Client: The target is an Enterococcus protein with an Activator of Hsp90 ATPase homologue 1/2-like C-terminal domain: MKLYHQENKIFFQQELVIHTSVSKVWQLLTTTEGLAKWFPELDAEHLTEKNVLTFKADGFKAEMDVLAYDKPTYFKLMWDSGEISFRLKENIPNETNLDFLEILPDSFPNLYQDIAGWHYELRRLKGAAEGKEVIFTADCIKQKAEEMRRMMEEQRKLDK

My starting antibody Fv is: VH: QVQLVQSGAEVKKPGASVKVSCKVSGYTFTDYTIHWVRQAPGKGLEWMGGFNPAIGKSIYAQKFQGRVTMTEDTSTDTAYMELSSLRSEDTAVYYCATLLYDGGSPPYFGPWGRGTLVTVSS VL: QSALTQPPSASGSPGQSVTISCTGTSSRLYEFPSYSWYQQHPGKAPKLMIYEDSKRPSGVPDRFSGSKSGNTASLTVSGLQAEDEADYYCSSSGWFFLVVVFGTGTKVTVL

This is the structural model for those sequences.
């Protein structure tokens, strides 16, 4: 995991090894059925005709523009005012490397909560791909967000 | 002290539009984010939307998507909420409020305007 | 419909304590990372009483306290006074996006 600040943006990078085919991981990222297994607030209903992924929760709806779609290796989309990307590489059969990158502006509301959320959602993605249940509580995510905030404050002190 | 001064009460007919203003004083307008919350008579608080500084434009609750526009004029330190195609159930007090956050925690509302009553009747 | 549910009413005598609950109804517990509380007297704008689960802004008496356990936030008003008779709302923001949700509201009556 890498978390760093550059030019008024926060960069969160996470690499995971997922013990399944790249085709399976791609299906989990790009179909409503696949997304429902790990990130049920997202759907891909309008991915083809509108080039968007849709987030729905608690009376809120956002459409995130797809910025890159290179099946089965690269998927990039807007994430509110930031962006997220998934780069996949199958090292050997049924062993997929995922390189996730999230880039958020400093003014992003809920910045560390969003990054901590992705930390756990990526593990849910890995779990769904490998047939394992992964469960996190709000307290776990809140603690992770605080940890990430402290790491970033320390890094900014060292950069000065 | 931060003060949010809202425009006066309005009476509208169904199908009309209303535009409520909220002038900010006491702080630099661009340092604060204005959101809009309404309250129908005898009912609870309902978030409508507000400015999202990260994208430089307003976001809206799904219920109001397509009927509401929220704008800001930095030359006058004034935020506006315009609601179109008014219905009788849009009768409410409309509040502007300052969204506060410290970058590491979820936001919350600080100062509120006194509210603007909008009555929609035939 | 609100994703945050509060009891419609609560009451206590002067000097007693009242605790108001605020329970998330979302399918995923982590959608509400922290809570704030607002007091509203009739005909007045809401006033911030608690933010970040338990913090008090300047000017709010320490008899107002907040806590959170799991998907339930609580506001406790101790040493009840007549001016505490008001409506109280919890609120939270969505975890991934700027989404604000208010609780259903609780009328507190001082007997």
């Amino acid at each position: 995991m890498k978390l760093y600040h550059q030019e008024n943006k926060i960069f969160f990078q996470q690499e995971l090894v997922i013990h399944t085919s790249v085709s399976k991981v791609w299906q989990l990222l790009t179909t409503t059925e696949g997304l429902a297994k790990w990130f049920p607030e997202l759907d891909a209903e309008h991915l083809t005709e509108k080039n968007v992924l849709t987030f729905k929760a608690d009376g809120f709806k956002a459409e995130m523009d797809v910025l890159a779609y290179d099946k089965p290796t690269y998927f990039k989309l807007m994430w509110d005012s930031g962006e997220i990307s998934f780069r996949l590489k199958e090292n050997i059969p049924n062993e997929t490397n995922l390189d996730f990158l999230e880039i958020l502006p400093d003014s992003f509301p809920n910045l560390y909560q969003d990054i901590a959320g992705w930390h756990y959602e990526l593990r849910r993605l890995k779990g769904a791909a490998e047939g394992k249940e992964v469960i996190f509580t709000a307290d776990c995510i809140k603690q992770k967000a605080e940890e990430m905030r402290r790491m970033m404050e320390e890094q900014r002190k060292l950069d000065k | 002290q931060v003060q949010l001064v809202q425009s006066g009460a309005e009476v509208k007919k169904p199908g009309a539009s209303v535009k409520v203003s909220c002038k900010v004083s006491g702080y630099t307008f661009t340092d604060y984010t204005i959101h809009w919350v309404r309250q129908a008579p005898g009912k609870g608080l309902e978030w409508m939307g507000g400015f999202n500084p990260a994208i430089g434009k307003s976001i809206y609750a799904q219920k109001f998507q397509g009927r509401v526009t929220m704008t800001e004029d930095t030359s006058t330190d004034t935020a506006y909420m315009e609601l179109s195609s008014l219905r009788s159930e849009d009768t409410a007090v409309y509040y502007c409020a300052t969204l506060l956050y410290d970058g590491g925690s979820p936001p919350y509302f600080g100062p509120w305007g006194r509210g603007t009553l909008v009555t929609v009747s035939s | 419909q609100s994703a945050l549910t509060q009891p419609p009413s609560a009451s206590g005598s002067p000097g007693q304590s009242v605790t108001i609950s605020c329970t998330g109804t979302s399918s995923r517990l982590y959608e509400f990372p922290s809570y704030s509380w607002y007091q509203q007297h009739p005909g007045k704008a809401p006033k911030l009483m608690i933010y970040e689960d338990s913090k008090r802004p300047s000017g709010v008496p320490d008899r107002f306290s907040g806590s959170k356990s799991g998907n339930t936030a609580s506001l406790t008003v101790s040493g009840l006074q007549a001016e505490d008779e008001a409506d109280y709302y919890c609120s939270s923001s969505g975890w991934f996006f700027l989404v604000v949700v208010f609780g259903t509201g609780t009328k507190v009556t001082v007997l």

What is the site like?

Consultant: It combines hydrophobic residues, including F55, F60, M64, W79 and W118, with a loop from S107 to N110 and charged residues such as D58, D80 and E121. Target residues go unprefixed, while H: and L: mark the antibody's heavy and light chains, each numbered sequentially. All structures and binding effects here are model predictions, with no assay behind them.

Client: What about R to N at position L:28, with F to I at position L:97?

Consultant: L:R28, in CDR-L1, touches P40 and forms salt bridges with E41 and E121, though it lies near R124. L:F97, in CDR-L3, nestles against F55, F60, M64, W79 and D80. The mutant is predicted to be harmful and has no reliable pose. Losing either the charge or the ring could be responsible.

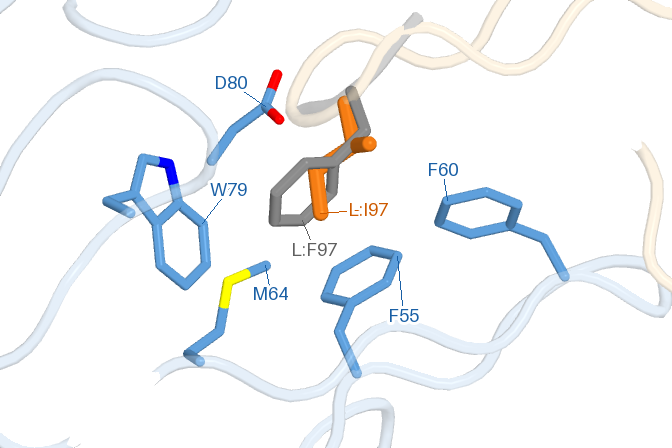
F to I at position L:97 amid F55, F60, M64 and W79, with the old side chain gray, the new one orange and the target blue. The close-ups each come from a single predicted structure, whose polar contacts are dashed; the text follows the consensus of the predictions, so the two can differ.

Client: And R to L at position L:28, with F to V at position L:96?

Consultant: Besides the arginine, this replaces a ring surrounded by F39, F55, W79, D114, G117, W118 and E121. The calculation disfavors it, and the pose is uncertain. Valine may underfill that pocket, but the salt bridges are also gone.

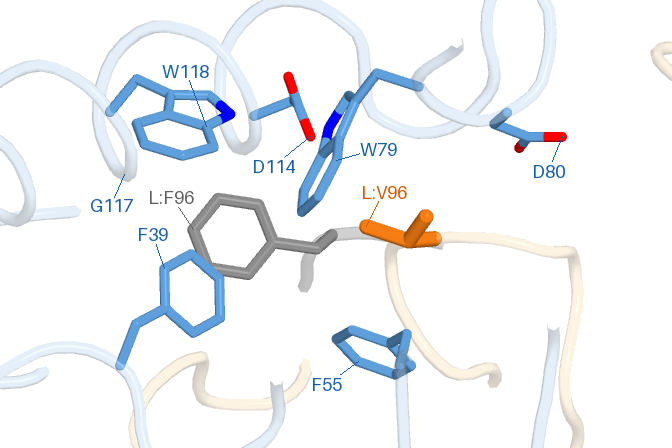
F to V at position L:96, with F39, F55, W79 and W118.

Client: I to V at position H:55?

Consultant: H:I55, in CDR-H2, rests on S81. Shortening it is predicted to be harmless. Valine still reaches S81, so the extra carbon seems dispensable, although L:S93 loses a hydrogen bond to N110.

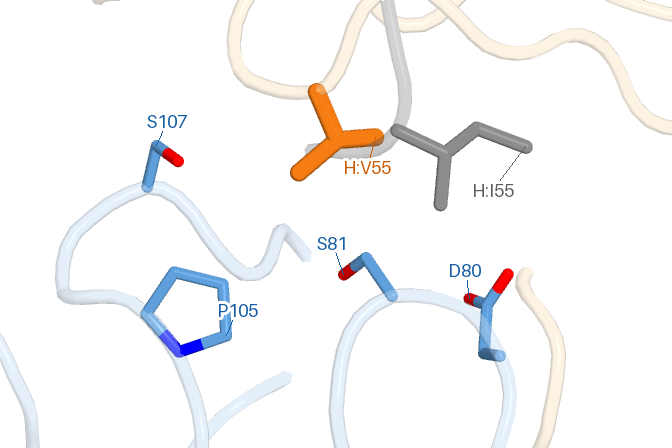
I to V at position H:55, near S81 and S107.

Client: P to M at position H:107, plus D to Q at position L:53?

Consultant: The proline lies against N110, and the aspartate pairs with K142. The predicted effect is neutral. Neither new residue holds a steady contact, and the pose shifts, losing several hydrogen bonds. L:W95 gains one to N110 and L:F97 reaches A62, which may compensate.

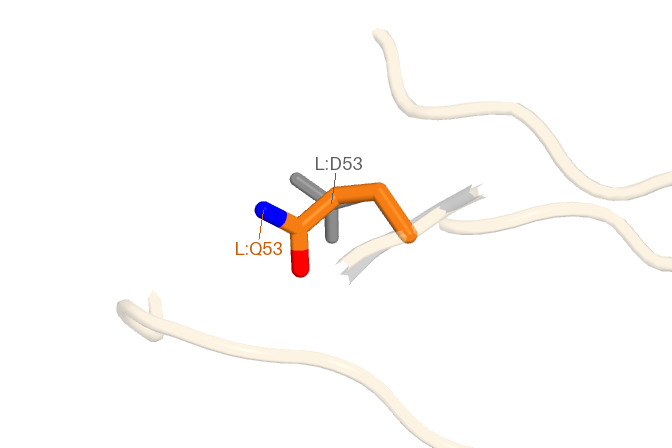
D to Q at position L:53, with the old binder overlaid on the new pose and no target residue close enough to draw.

Client: R to I at position L:28, with F to Y at position L:97?

Consultant: These residues supply the salt bridges to E41 and E121 and the ring beside F60 and W79. This pair is disfavored by the calculation, which cannot place it with confidence. A hydroxyl may suit those greasy neighbors poorly, though the missing charge again confounds matters.

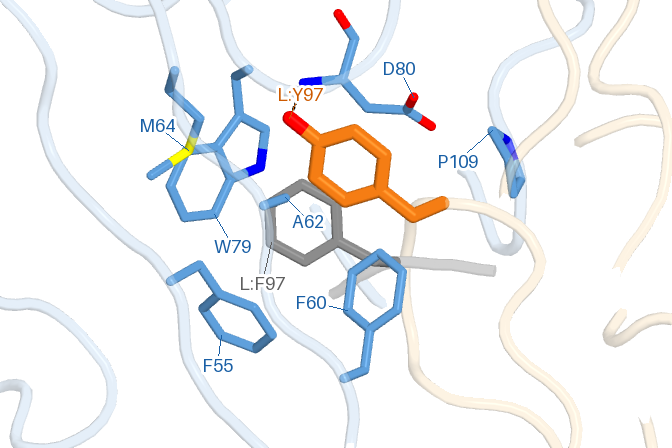
F to Y at position L:97, among F55, F60, M64 and W79.

Client: What if F to Y at position L:97 accompanies N to F at position H:52?

Consultant: H:N52 hydrogen-bonds to D80, which L:F97 also touches. The combination is predicted to be harmful, again without a dependable pose. Suspicion grows that L:97 needs phenylalanine's shape and nonpolar tip, but phenylalanine at H:52 also forfeits a hydrogen bond.

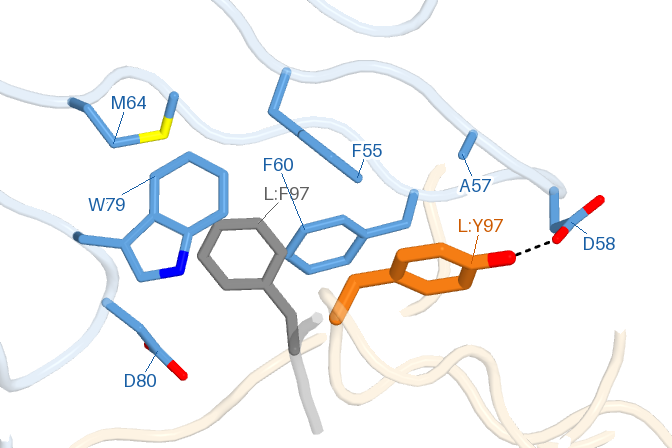
F to Y at position L:97, beside F55, F60, W79 and D80.

Client: W to Q at position L:95, and L to F at position L:98?

Consultant: L:W95 lies across Q113 and I141, while L:L98 meets P109. The calculation disfavors the mutant and settles on no clear pose. Glutamine may cover too little surface, or phenylalanine may crowd P109.

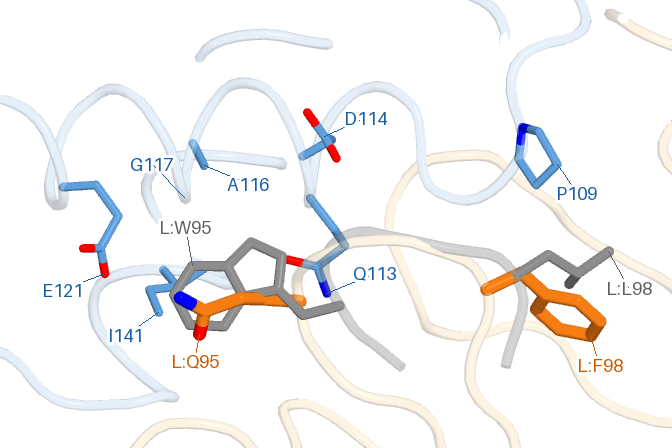
W to Q at position L:95 and L to F at position L:98, with P109, Q113 and I141.

Client: Y to F at position L:30, with V to Y at position L:99?

Consultant: L:Y30 hydrogen-bonds to E121 and touches I141; L:V99 contacts F60. Together the substitutions are predicted to be very helpful, and this mutant becomes the parent. L:F30 now leans on E121, while L:Y99 packs against F55, D58 and F60 and hydrogen-bonds to D58. Elsewhere, H:D102 gains a salt bridge to R149 and L:R28 loses its bridge to E41. The new tyrosine plausibly suits a spot both aromatic and acidic, but neither substitution is isolated.

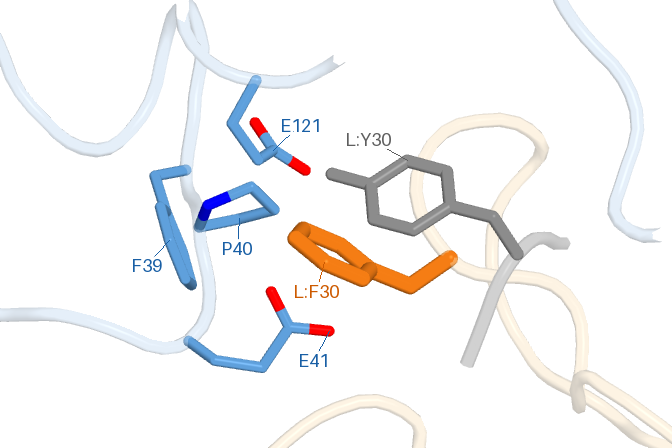
Y to F at position L:30 near P40, E41 and E121, with the old binder overlaid on the new pose.

Client: In CDR-H3, Y to S at position H:101 and G to A at position H:103?

Consultant: In the new parent, H:Y101 rests on P109, and H:G103 makes backbone hydrogen bonds along P109 and L111 to Q113. The change is predicted to be harmless. Serine bonds to N110 and alanine touches Y112, perhaps offsetting the losses.

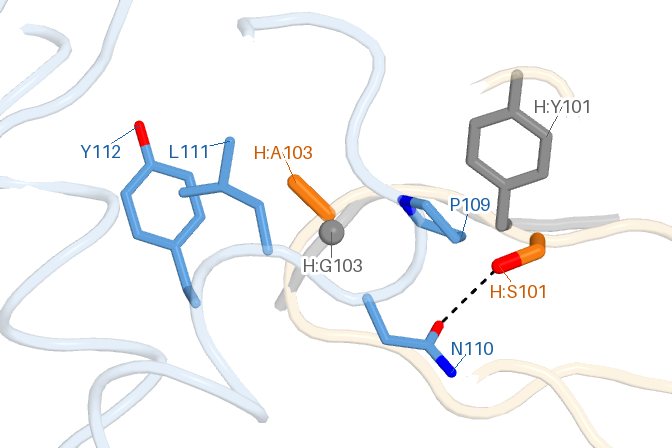
Y to S at position H:101 and G to A at position H:103, beside P109, N110 and Y112.

Client: E to S at position L:31, with P to W at position L:33?

Consultant: L:E31 packs against A138 and bonds to its backbone; L:P33 only grazes Q113, A138 and K142. The calculation has no preference here. Serine brushes E41, tryptophan settles on Q113, and L:R28 regains E41 while H:D102 loses R149. It looks like an even trade.

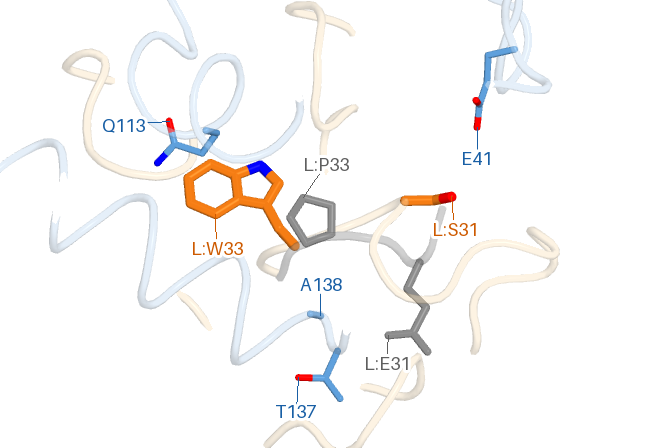
E to S at position L:31 and P to W at position L:33, with E41, Q113 and A138.

Client: G to V at position H:104?

Consultant: The glycine makes only glancing contact with Y112, A145 and R149. Valine is favored by the calculation and is carried into the parent. It packs against all of these and E146, probably filling spare room beside the helix. That apparently outweighs losing the H:D102 salt bridge and the H:G103 bond to P109.

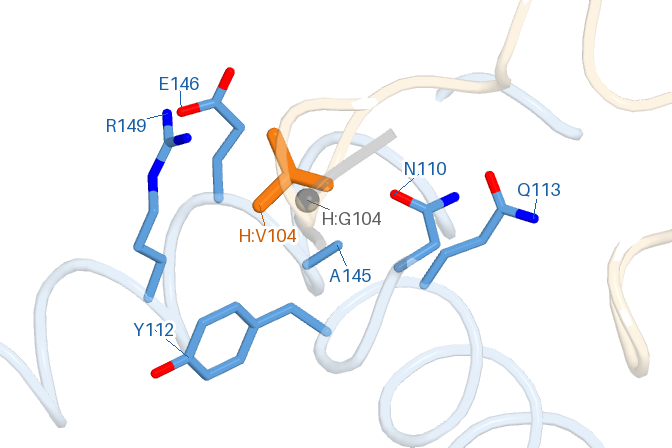
G to V at position H:104, among Y112, A145, E146 and R149.

Client: E to D at position L:31?

Consultant: The glutamate still holds A138, yet shortening it is predicted to be harmless. Aspartate finds no lasting partner, suggesting that this contact adds little.

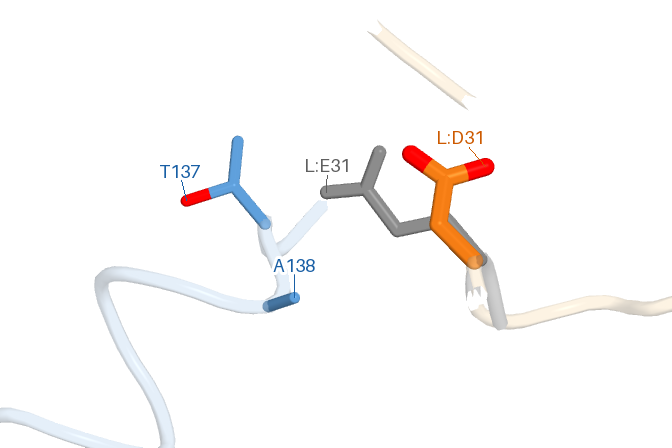
E to D at position L:31, near T137 and A138.

Client: N to D at position H:52, with Y to M at position L:99?

Consultant: H:N52 now touches P109, and L:Y99 spans F55, D58 and F60. The calculation strongly disfavors this mutant. Aspartate sits near the like-charged D80, methionine keeps only F60, and H:W47 and H:I59 lose hold of F60. Repulsion and the missing ring and hydroxyl may all contribute.

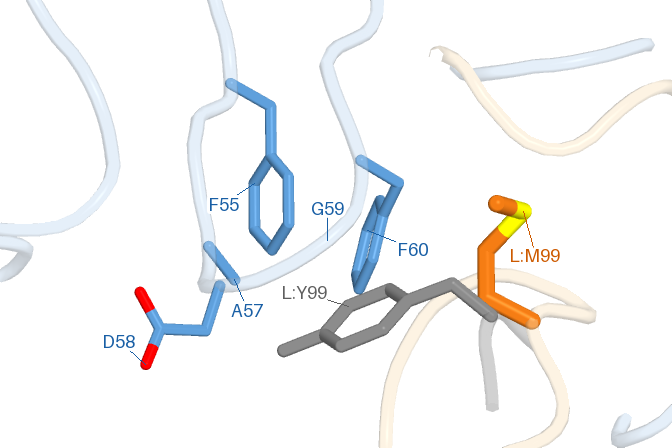
Y to M at position L:99, with F55, D58 and F60.

Client: I to K at position H:59, and G to S at position L:94?

Consultant: H:I59 lies on F60, and the L:G94 backbone bonds to Q113. The outcome is predicted to be neutral. Lysine keeps F60 and adds a salt bridge to D80, but serine has no stable contact and L:W95 switches its backbone bond from Q113 to N110. Gains and losses may cancel.

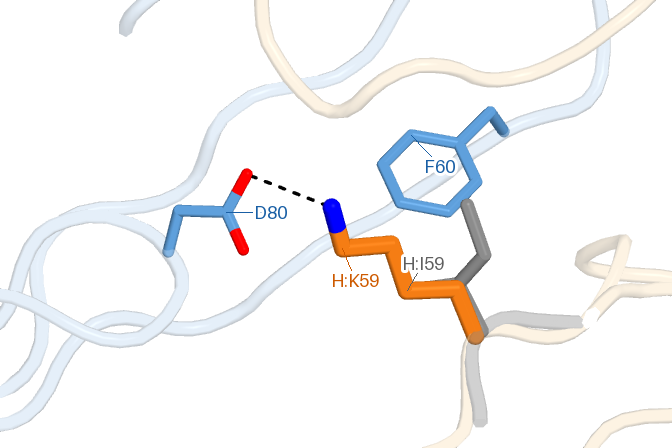
I to K at position H:59, beside F60 and D80.

Client: A to G at position H:54, with I to T at position H:55?

Consultant: The alanine skims S107, and the isoleucine rests on S81. This pair is predicted to be helpful and joins the parent. The glycine backbone bonds to S107, threonine touches S81 and S107, and H:N52 bonds to the S107 backbone, though L:G94 loses Q113. Smaller residues may let the loop approach these serines, but the credit cannot be divided.

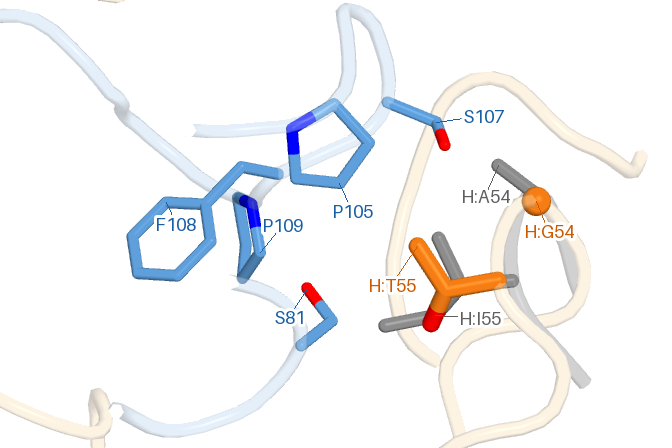
A to G at position H:54 and I to T at position H:55, near S81 and S107.

Client: Which design is best overall?

Consultant: That last mutant, carrying L:F30, L:Y99, H:V104, H:G54 and H:T55. The calculation greatly favors it over the start and is confident of its interface: VH: QVQLVQSGAEVKKPGASVKVSCKVSGYTFTDYTIHWVRQAPGKGLEWMGGFNPGTGKSIYAQKFQGRVTMTEDTSTDTAYMELSSLRSEDTAVYYCATLLYDGVSPPYFGPWGRGTLVTVSS VL: QSALTQPPSASGSPGQSVTISCTGTSSRLFEFPSYSWYQQHPGKAPKLMIYEDSKRPSGVPDRFSGSKSGNTASLTVSGLQAEDEADYYCSSSGWFFLYVVFGTGTKVTVL

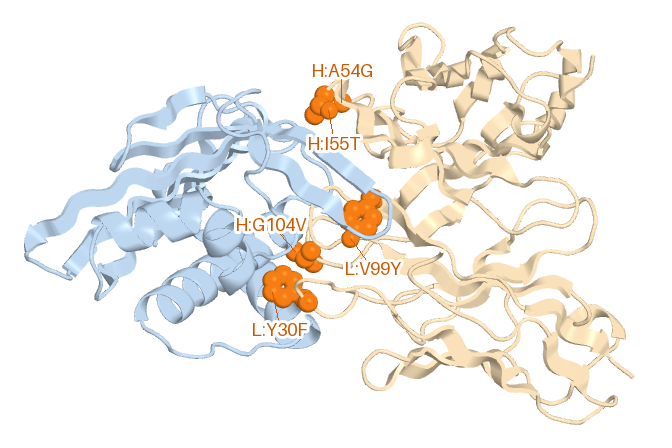
The final complex, with the target pale blue, the binder pale orange and side chains that differ from the start as orange spheres.

Client: So what does this target want?

Consultant: The predictions favor an aromatic CDR-L3: L:W95 on Q113 and I141, L:F96 and L:F97 in the hydrophobic pocket around F55 and W79, and L:Y99 offering a ring to F60 and a hydroxyl to D58. They also favor phenylalanine at L:30 alongside that tyrosine, valine at H:104 against Y112 and A145, and small residues at H:54 and H:55 near S107. L:31 appears tolerant.

They argue against replacing those CDR-L3 rings, removing the charge of L:R28, which finally pairs with D58, or putting an acid or a bulky ring at H:52. Each warning comes from paired substitutions, so the blame on any single position remains an inference.